# Mutating a nanobody against a Crinkler effector N-terminal domain protein

The target was a Crinkler effector protein N-terminal domain-containing protein from Glomeromycetes, and the binder was a 119-residue nanobody.

Target sequence: MSVVISGTPIALFCLVRESKAPFKITLGRDNDVSDFKKIIKNEKPNDFAKIDIDNIKLWKLNEPVSSENIEELREITLQDNENVTLLIETNDIVDYWTEDQTPLKKSIHVIVELPGK

Starting binder sequence: QVQLVESGGGLVQAGGSLRLSCAASGSIFSTSMMGWYRQAPGKQRELVAAITPGGYPFYADSVKGRFTISRDNAKNTVYLQMNSLKPGDTAVYYCNLDDQSGFSDEQYWGQGTQVTVSS

On the target, the site took in the N-terminal segment from M1 to P9, strand residues F13, K24 and T26, helical residues I39, N42, E43 and I70, and loop residues P22, S67 and K105 to I108. Residues are numbered sequentially along each chain, not by an antibody scheme. All structures and outcomes were computed, not measured.

Each variant was made from the running best, initially the starting binder, and compared with it. Mutations always refer to the binder.

## Variant 1: G102V + F103L

G102 and F103, both in CDR3, had no assignable contacts, because the starting binder could not be placed reliably on the target. Relative to the running best, the pair made a poorer predicted binder. This variant could not be placed either, so contacts offered no explanation.

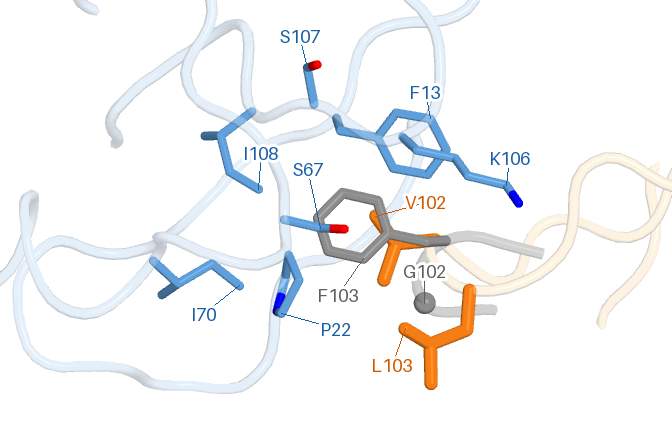
G102V + F103L near target F13, P22, I70 and I108, with old side chains gray, new ones orange and target residues blue. These views use one predicted model apiece and draw its polar contacts as dashes; some don't hold up in repeat predictions, and the text doesn't count them.

## Variant 2: G54E

G54, in CDR2, likewise had no known partner. Carrying G54E, the binder formed a predicted interaction weaker than that of the running best. Its position stayed uncertain, though glycine allows backbone angles that glutamate may not have managed.

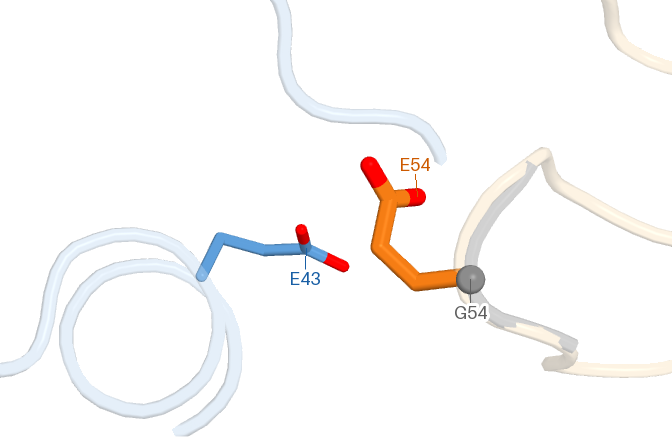
G54E beside target E43, with the old binder superposed on the new pose.

## Variant 3: M33H + Q100D

M33 in CDR1 and Q100 in CDR3 had no established contacts. Replacing them likely loosened binding. No dependable complex emerged to show which mutation mattered.

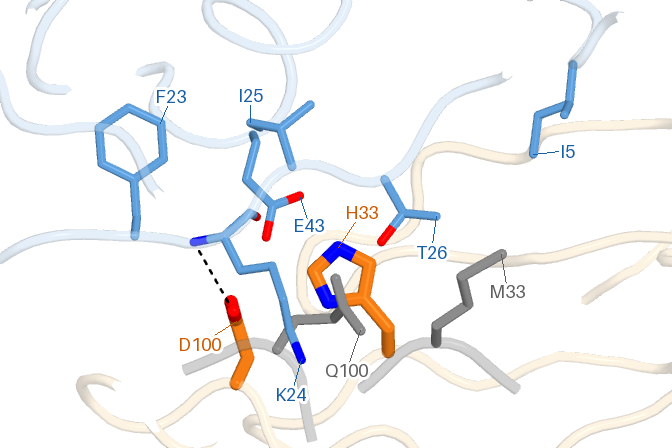
M33H + Q100D with target K24, T26 and E43.

## Variant 4: F58R

This mutation exchanged a CDR2 aromatic ring, its partners still unknown, for a flexible cation. The computed verdict was destabilizing for binding. The orientation again remained unresolved, leaving the cause open.

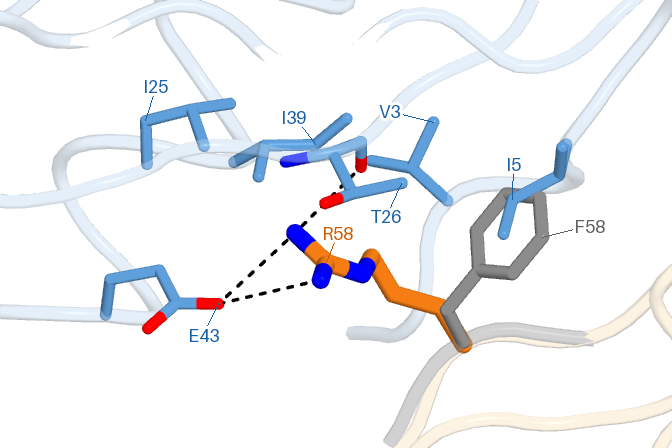
F58R with target I5, T26 and E43, the old binder superposed on the new pose.

## Variant 5: P57A

P57, in CDR2, also lacked defined contacts. Relative to the running best, P57A made a far better predicted binder, and it was carried forward. The nanobody now had a credible position on the target, although A57 only grazed target I5. Proline restricts the backbone and has no amide hydrogen, so removing it probably let CDR2 adopt a better-fitting shape.

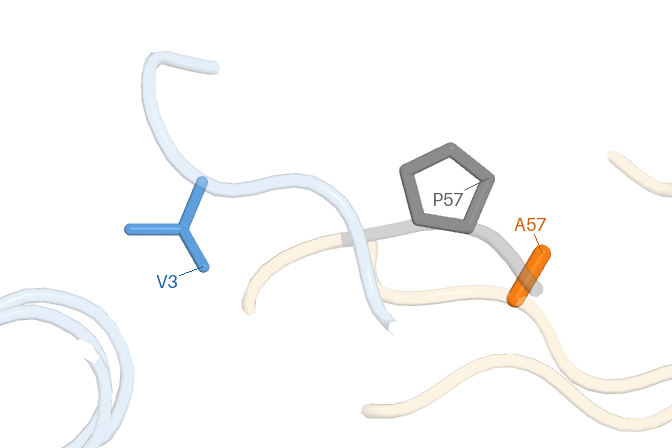
P57A beside target V3.

## Variant 6: T52H + F103Y

T52, in CDR2, hydrogen-bonded to target E43, while F103 nestled among target F13, P22, S67, I70 and K106 to I108. With both replaced, the predicted interaction was much weaker than that of the running best. The complex lost its definition. Histidine may have been too bulky, or the tyrosine hydroxyl unwelcome in a largely nonpolar pocket.

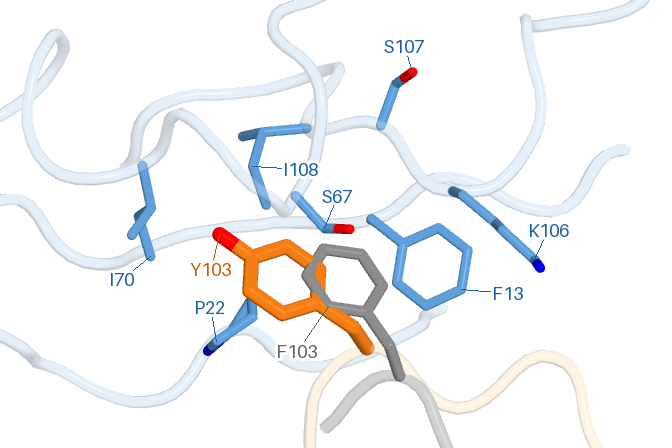
F103Y among target F13, P22, I70 and I108.

## Variant 7: G54L + D105T

The G54 backbone hydrogen-bonded to target E43, and D105, in CDR3, brushed target K106. These mutations likely made a far looser binder. No reliable arrangement survived. As with G54E, a side chain at 54 may have distorted the loop, though D105T could also have contributed.

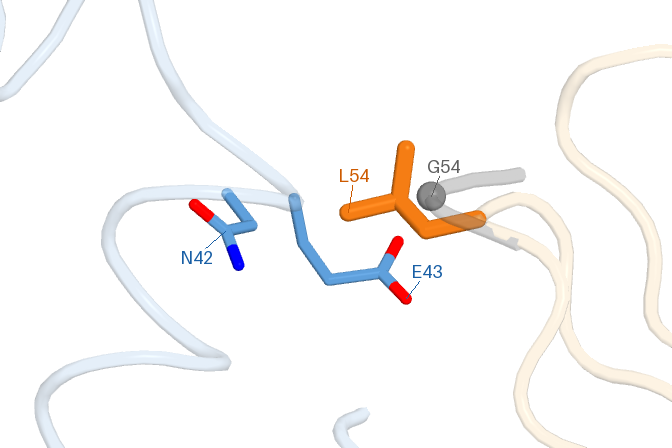
G54L beside target N42 and E43.

## Variant 8: P53K + A57Y

In CDR2, P53 lightly touched target E43, and A57 target I5. The double change was predicted to be strongly destabilizing for binding. The model could no longer settle the binder in place. Lysine might have paired with the nearby glutamate, but losing proline's rigidity or adding bulk at 57 may have outweighed any attraction.

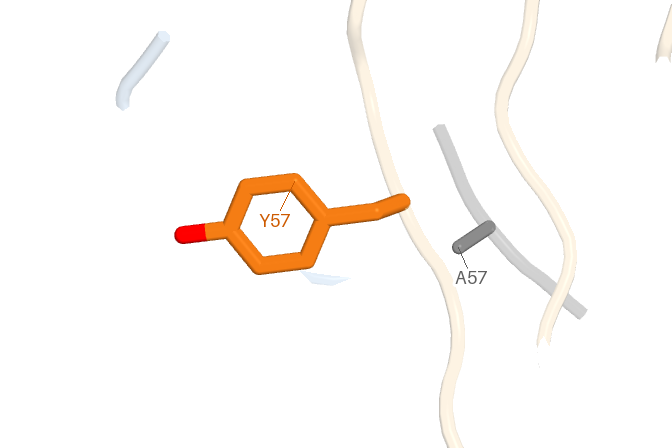
Close-up of A57Y, with no target residue near enough to be drawn.

## Variant 9: T52V + Y56F

T52 hydrogen-bonded to target E43. Y56, also in CDR2, lay against target M1, V3, I5, I39, N42 and E43 and hydrogen-bonded to N42. Relative to the running best, the pair made a much poorer predicted binder. Its placement became uncertain. Each mutation roughly preserved shape while removing a hydroxyl, suggesting that at least one of these polar groups mattered.

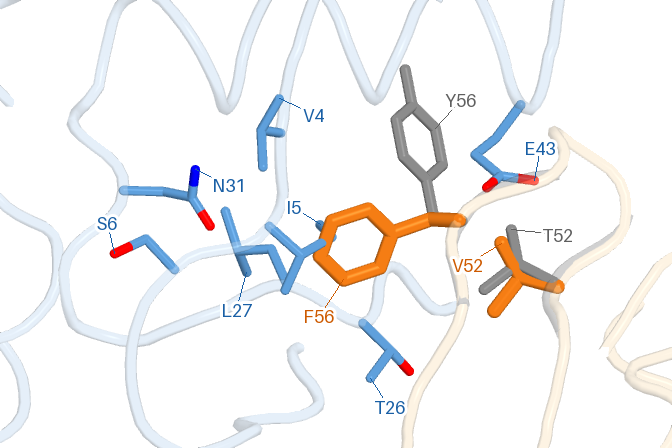
T52V + Y56F superposed on the earlier pose, with target I5, T26 and E43.

## Variant 10: Y56D + Q100Y

Y56 spanned the target's N-terminus and the helix bearing N42, whereas Q100 only skimmed target K24. Carrying Y56D + Q100Y, the binder formed a far stronger predicted interaction and became the running best.

D56 kept contact with target V3, I5, I39 and N42, retained a hydrogen bond to N42 and added one to the V3 backbone. Y100 rested against target K24 and E43 and hydrogen-bonded to T26. Elsewhere, the A57 backbone paired with those of target V3 and I5, and P53 settled against target E43. Binder T52 lost its bond to E43, and binder F58 left target T26 and L27.

The shorter residue at 56 plausibly let the backbones approach, while tyrosine at 100 offered both a broad surface and a hydroxyl. Their separate contributions were not resolved.

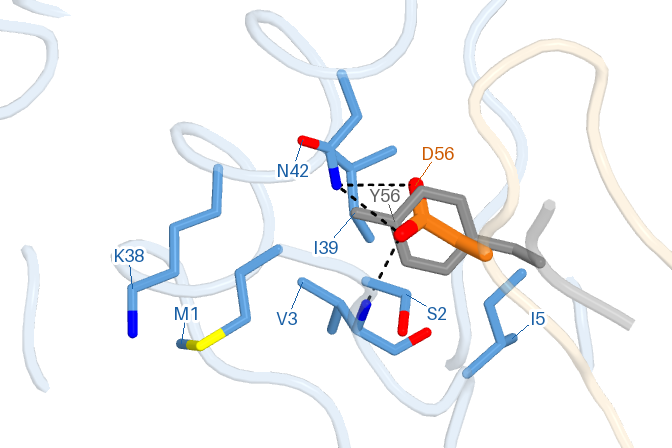
Y56D with target V3, I5, I39 and N42.

## Variant 11: T52G

T52 now made only glancing contact with target I5, T26 and E43. T52G likely loosened binding. G52 retained just a slight touch on E43, and binder P53 lost its packing there. Binder D56 gained a backbone hydrogen bond to E43, but the two negative charges came close together. Threonine probably helped hold the loop in shape, a role its sparse contacts concealed.

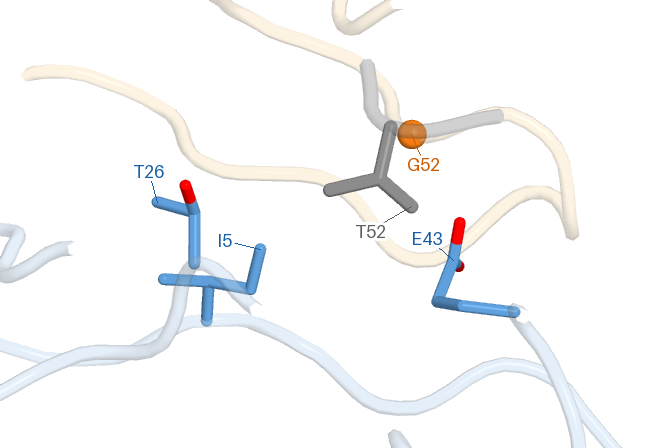
T52G with target I5, T26 and E43.

## Variant 12: G55R + A57T

G55, in CDR2, just reached target S2, and A57 was paired backbone to backbone with target V3 and I5. The computed verdict on this pair was stabilizing for binding, and it became the running best. R55 hydrogen-bonded through its backbone to S2, while T57 preserved the pairing. Threonine favors extended conformations and may have steadied this strand-like stretch, but neither mutation was tested alone.

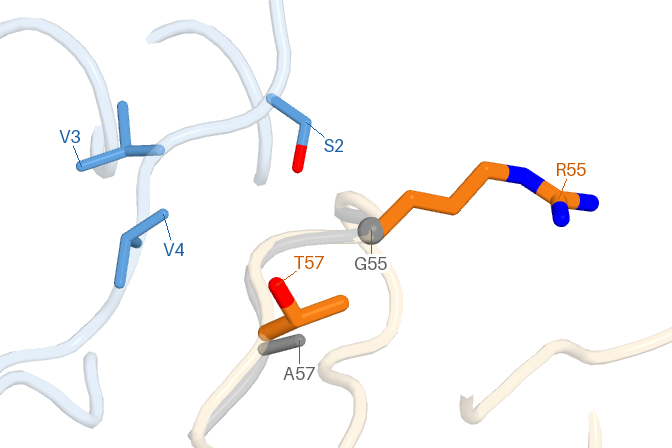
G55R + A57T alongside target S2, V3 and V4.

## Variant 13: R55V + D105Q

R55 made its backbone bond to target S2, and binder D105 by now formed a salt bridge with target K105. Relative to the running best, R55V + D105Q made a poorer predicted binder. V55 kept the backbone bond, but Q105 merely lay against the lysine, and binder F103 lost a backbone hydrogen bond to target K106. These losses pointed to the missing charge at 105, without excluding an effect at 55.

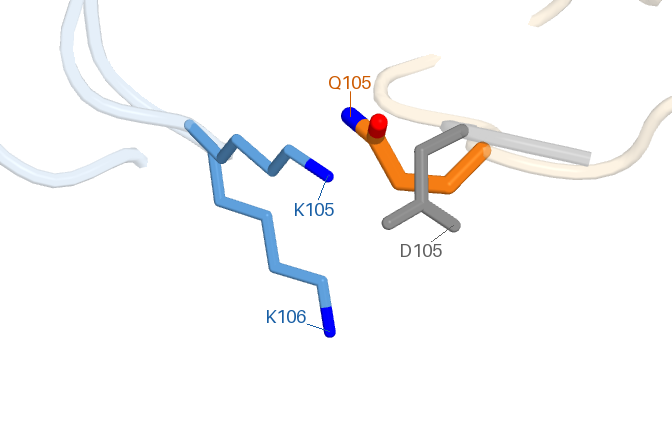
D105Q beside target K105 and K106.

## Variant 14: M33H

M33 rested on target T26. With M33H as the only change, the predicted interaction was far weaker than that of the running best. The binder no longer had a trustworthy position. A rigid, polar ring probably could not fill the space as flexible methionine did, consistent with the earlier M33H + Q100D result.

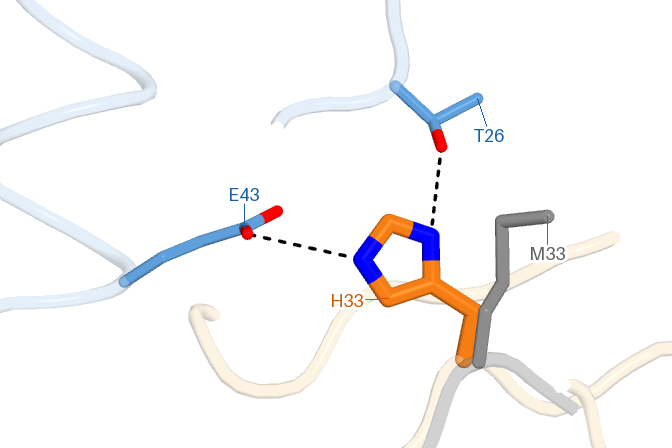
M33H beside target T26 and E43.

## Variant 15: D56E

D56 fitted among target V3, I5, I39 and N42, hydrogen-bonding to N42 and the V3 backbone. D56E likely made a much looser binder. No well-defined complex remained. Because the charge was unchanged, the extra methylene presumably pushed the carboxylate out of its hydrogen-bonding geometry.

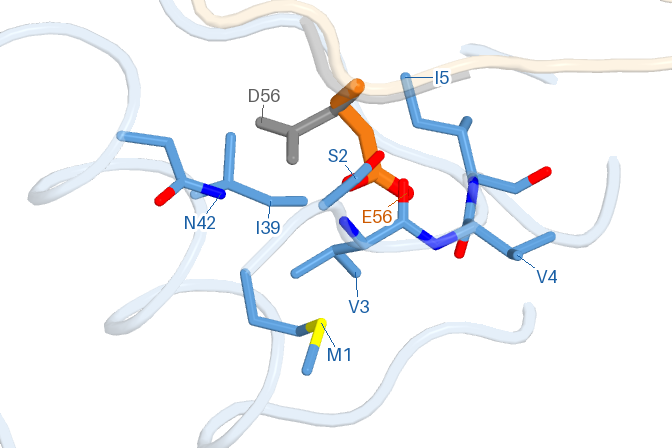
D56E superposed on the earlier pose, with target V3, I5, I39 and N42.

## Variant 16: T57A + Y100Q

T57 paired with the backbone of target V3 and I5, while Y100 contacted target K24 and E43 and hydrogen-bonded to T26. Restoring the earlier residues was predicted to destabilize binding greatly. A57 maintained the pairing, but Q100 kept only K24, and binder F103 lost its backbone bond to target K106. Loss of the tyrosine was the likelier cause, particularly as alanine had served at 57 before, though both positions changed.

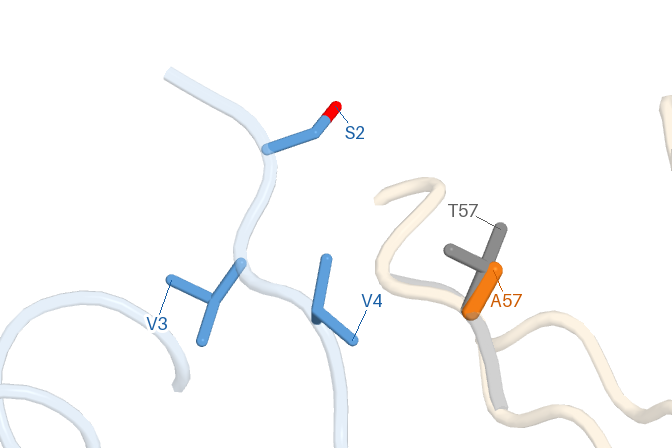
T57A alongside target S2, V3 and V4.

## Variant 17: G54D + Y100D

The G54 backbone bonded to target E43, and Y100 reached across target K24, T26 and E43. Relative to the running best, the two aspartates made a far poorer predicted binder. The docking became unreliable. Both mutations put negative charge near E43, and together they removed a flexible glycine and an aromatic surface; any of these could have been costly.

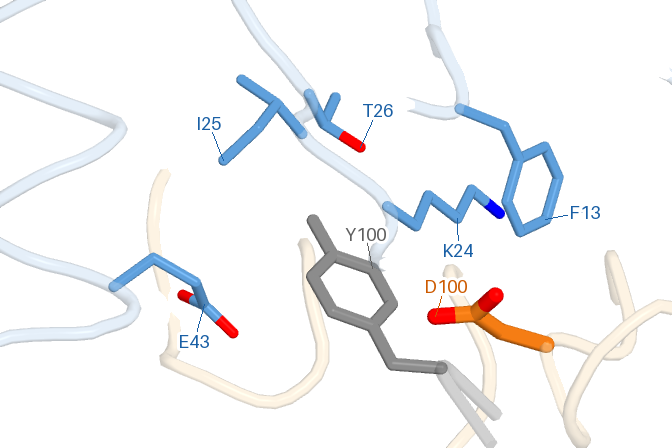
Y100D with target K24, T26 and E43.

## Variant 18: G54P + T57E

G54 and T57 both bound through their backbones, to target E43 and to target V3 and I5 respectively. Carrying G54P + T57E, the binder formed a much weaker predicted interaction. Its location could not be established. Proline may have forced an unsuitable turn at 54, or glutamate may have suited the nonpolar segment opposite 57 poorly.

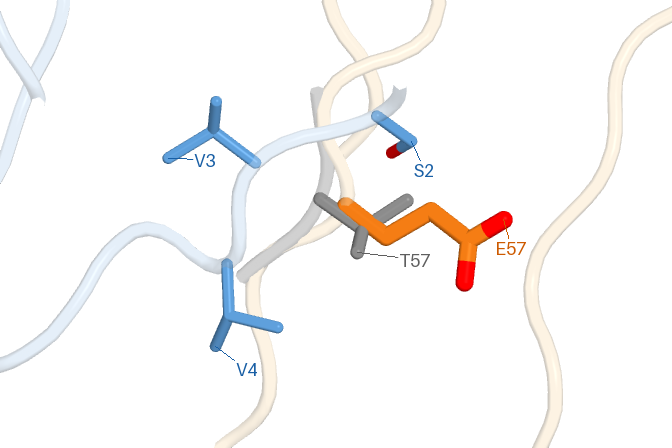
T57E superposed on the earlier pose, with target S2, V3 and V4.

## Variant 19: F103G

F103 filled the pocket formed by target F13, P22, S67, I70 and K106 to I108, and its backbone hydrogen-bonded to K106. F103G likely made the binder far looser. The model found no convincing complex. Removing the ring would empty the pocket and make CDR3 more flexible, suggesting that F103 was a hydrophobic anchor.

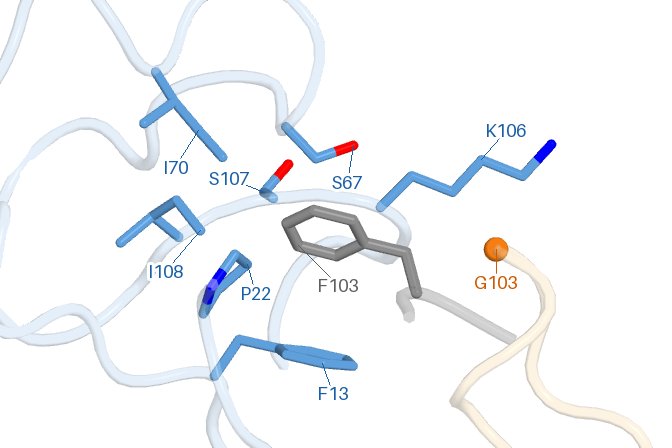
F103G among target F13, P22, I70 and I108.

## The resulting design

The overall best was variant 12, which differed from the start by G55R + Y56D + P57T + Q100Y. It had a confidently modelled interface and far better predicted binding than the starting nanobody.

Final binder sequence: QVQLVESGGGLVQAGGSLRLSCAASGSIFSTSMMGWYRQAPGKQRELVAAITPGRDTFYADSVKGRFTISRDNAKNTVYLQMNSLKPGDTAVYYCNLDDYSGFSDEQYWGQGTQVTVSS

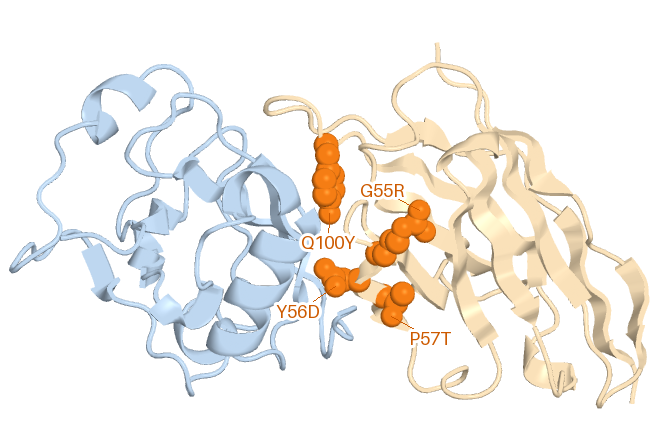
The whole final complex, with the target pale blue, the binder pale orange and side chains that differ from the start as orange spheres.

## What the predictions favored at this site

In CDR2, the predictions favored a backbone able to pair with the target's N-terminal segment. That meant a small residue other than proline at binder position 57, such as threonine or alanine, and a precisely placed hydrogen-bonding group at 56, where aspartate reached target V3 and N42. Position 55 bonded through its backbone, so a need for arginine was not established. T52, P53 and G54 appeared to shape the loop beside target E43, and binder F58 covered target I5 and P9.

In CDR3, they favored phenylalanine at 103 for the pocket around target F13, P22, I70 and I108, and tyrosine at 100 across target K24, T26 and E43. Binder D98 and D105 supplied salt bridges to target K24 and K105, although D98 was never varied. In CDR1, flexible, nonpolar M33 suited target T26.

Single mutations argued against proline at 57, histidine at 33, glycine at 52 or 103, glutamate at 54 or 56, and, in the starting binder, arginine at 58. Paired mutations suggested, less firmly, avoiding any side chain at 54, large residues at 57, loss of the ring at 100 or the charge at 105, and additional negative charge near target E43.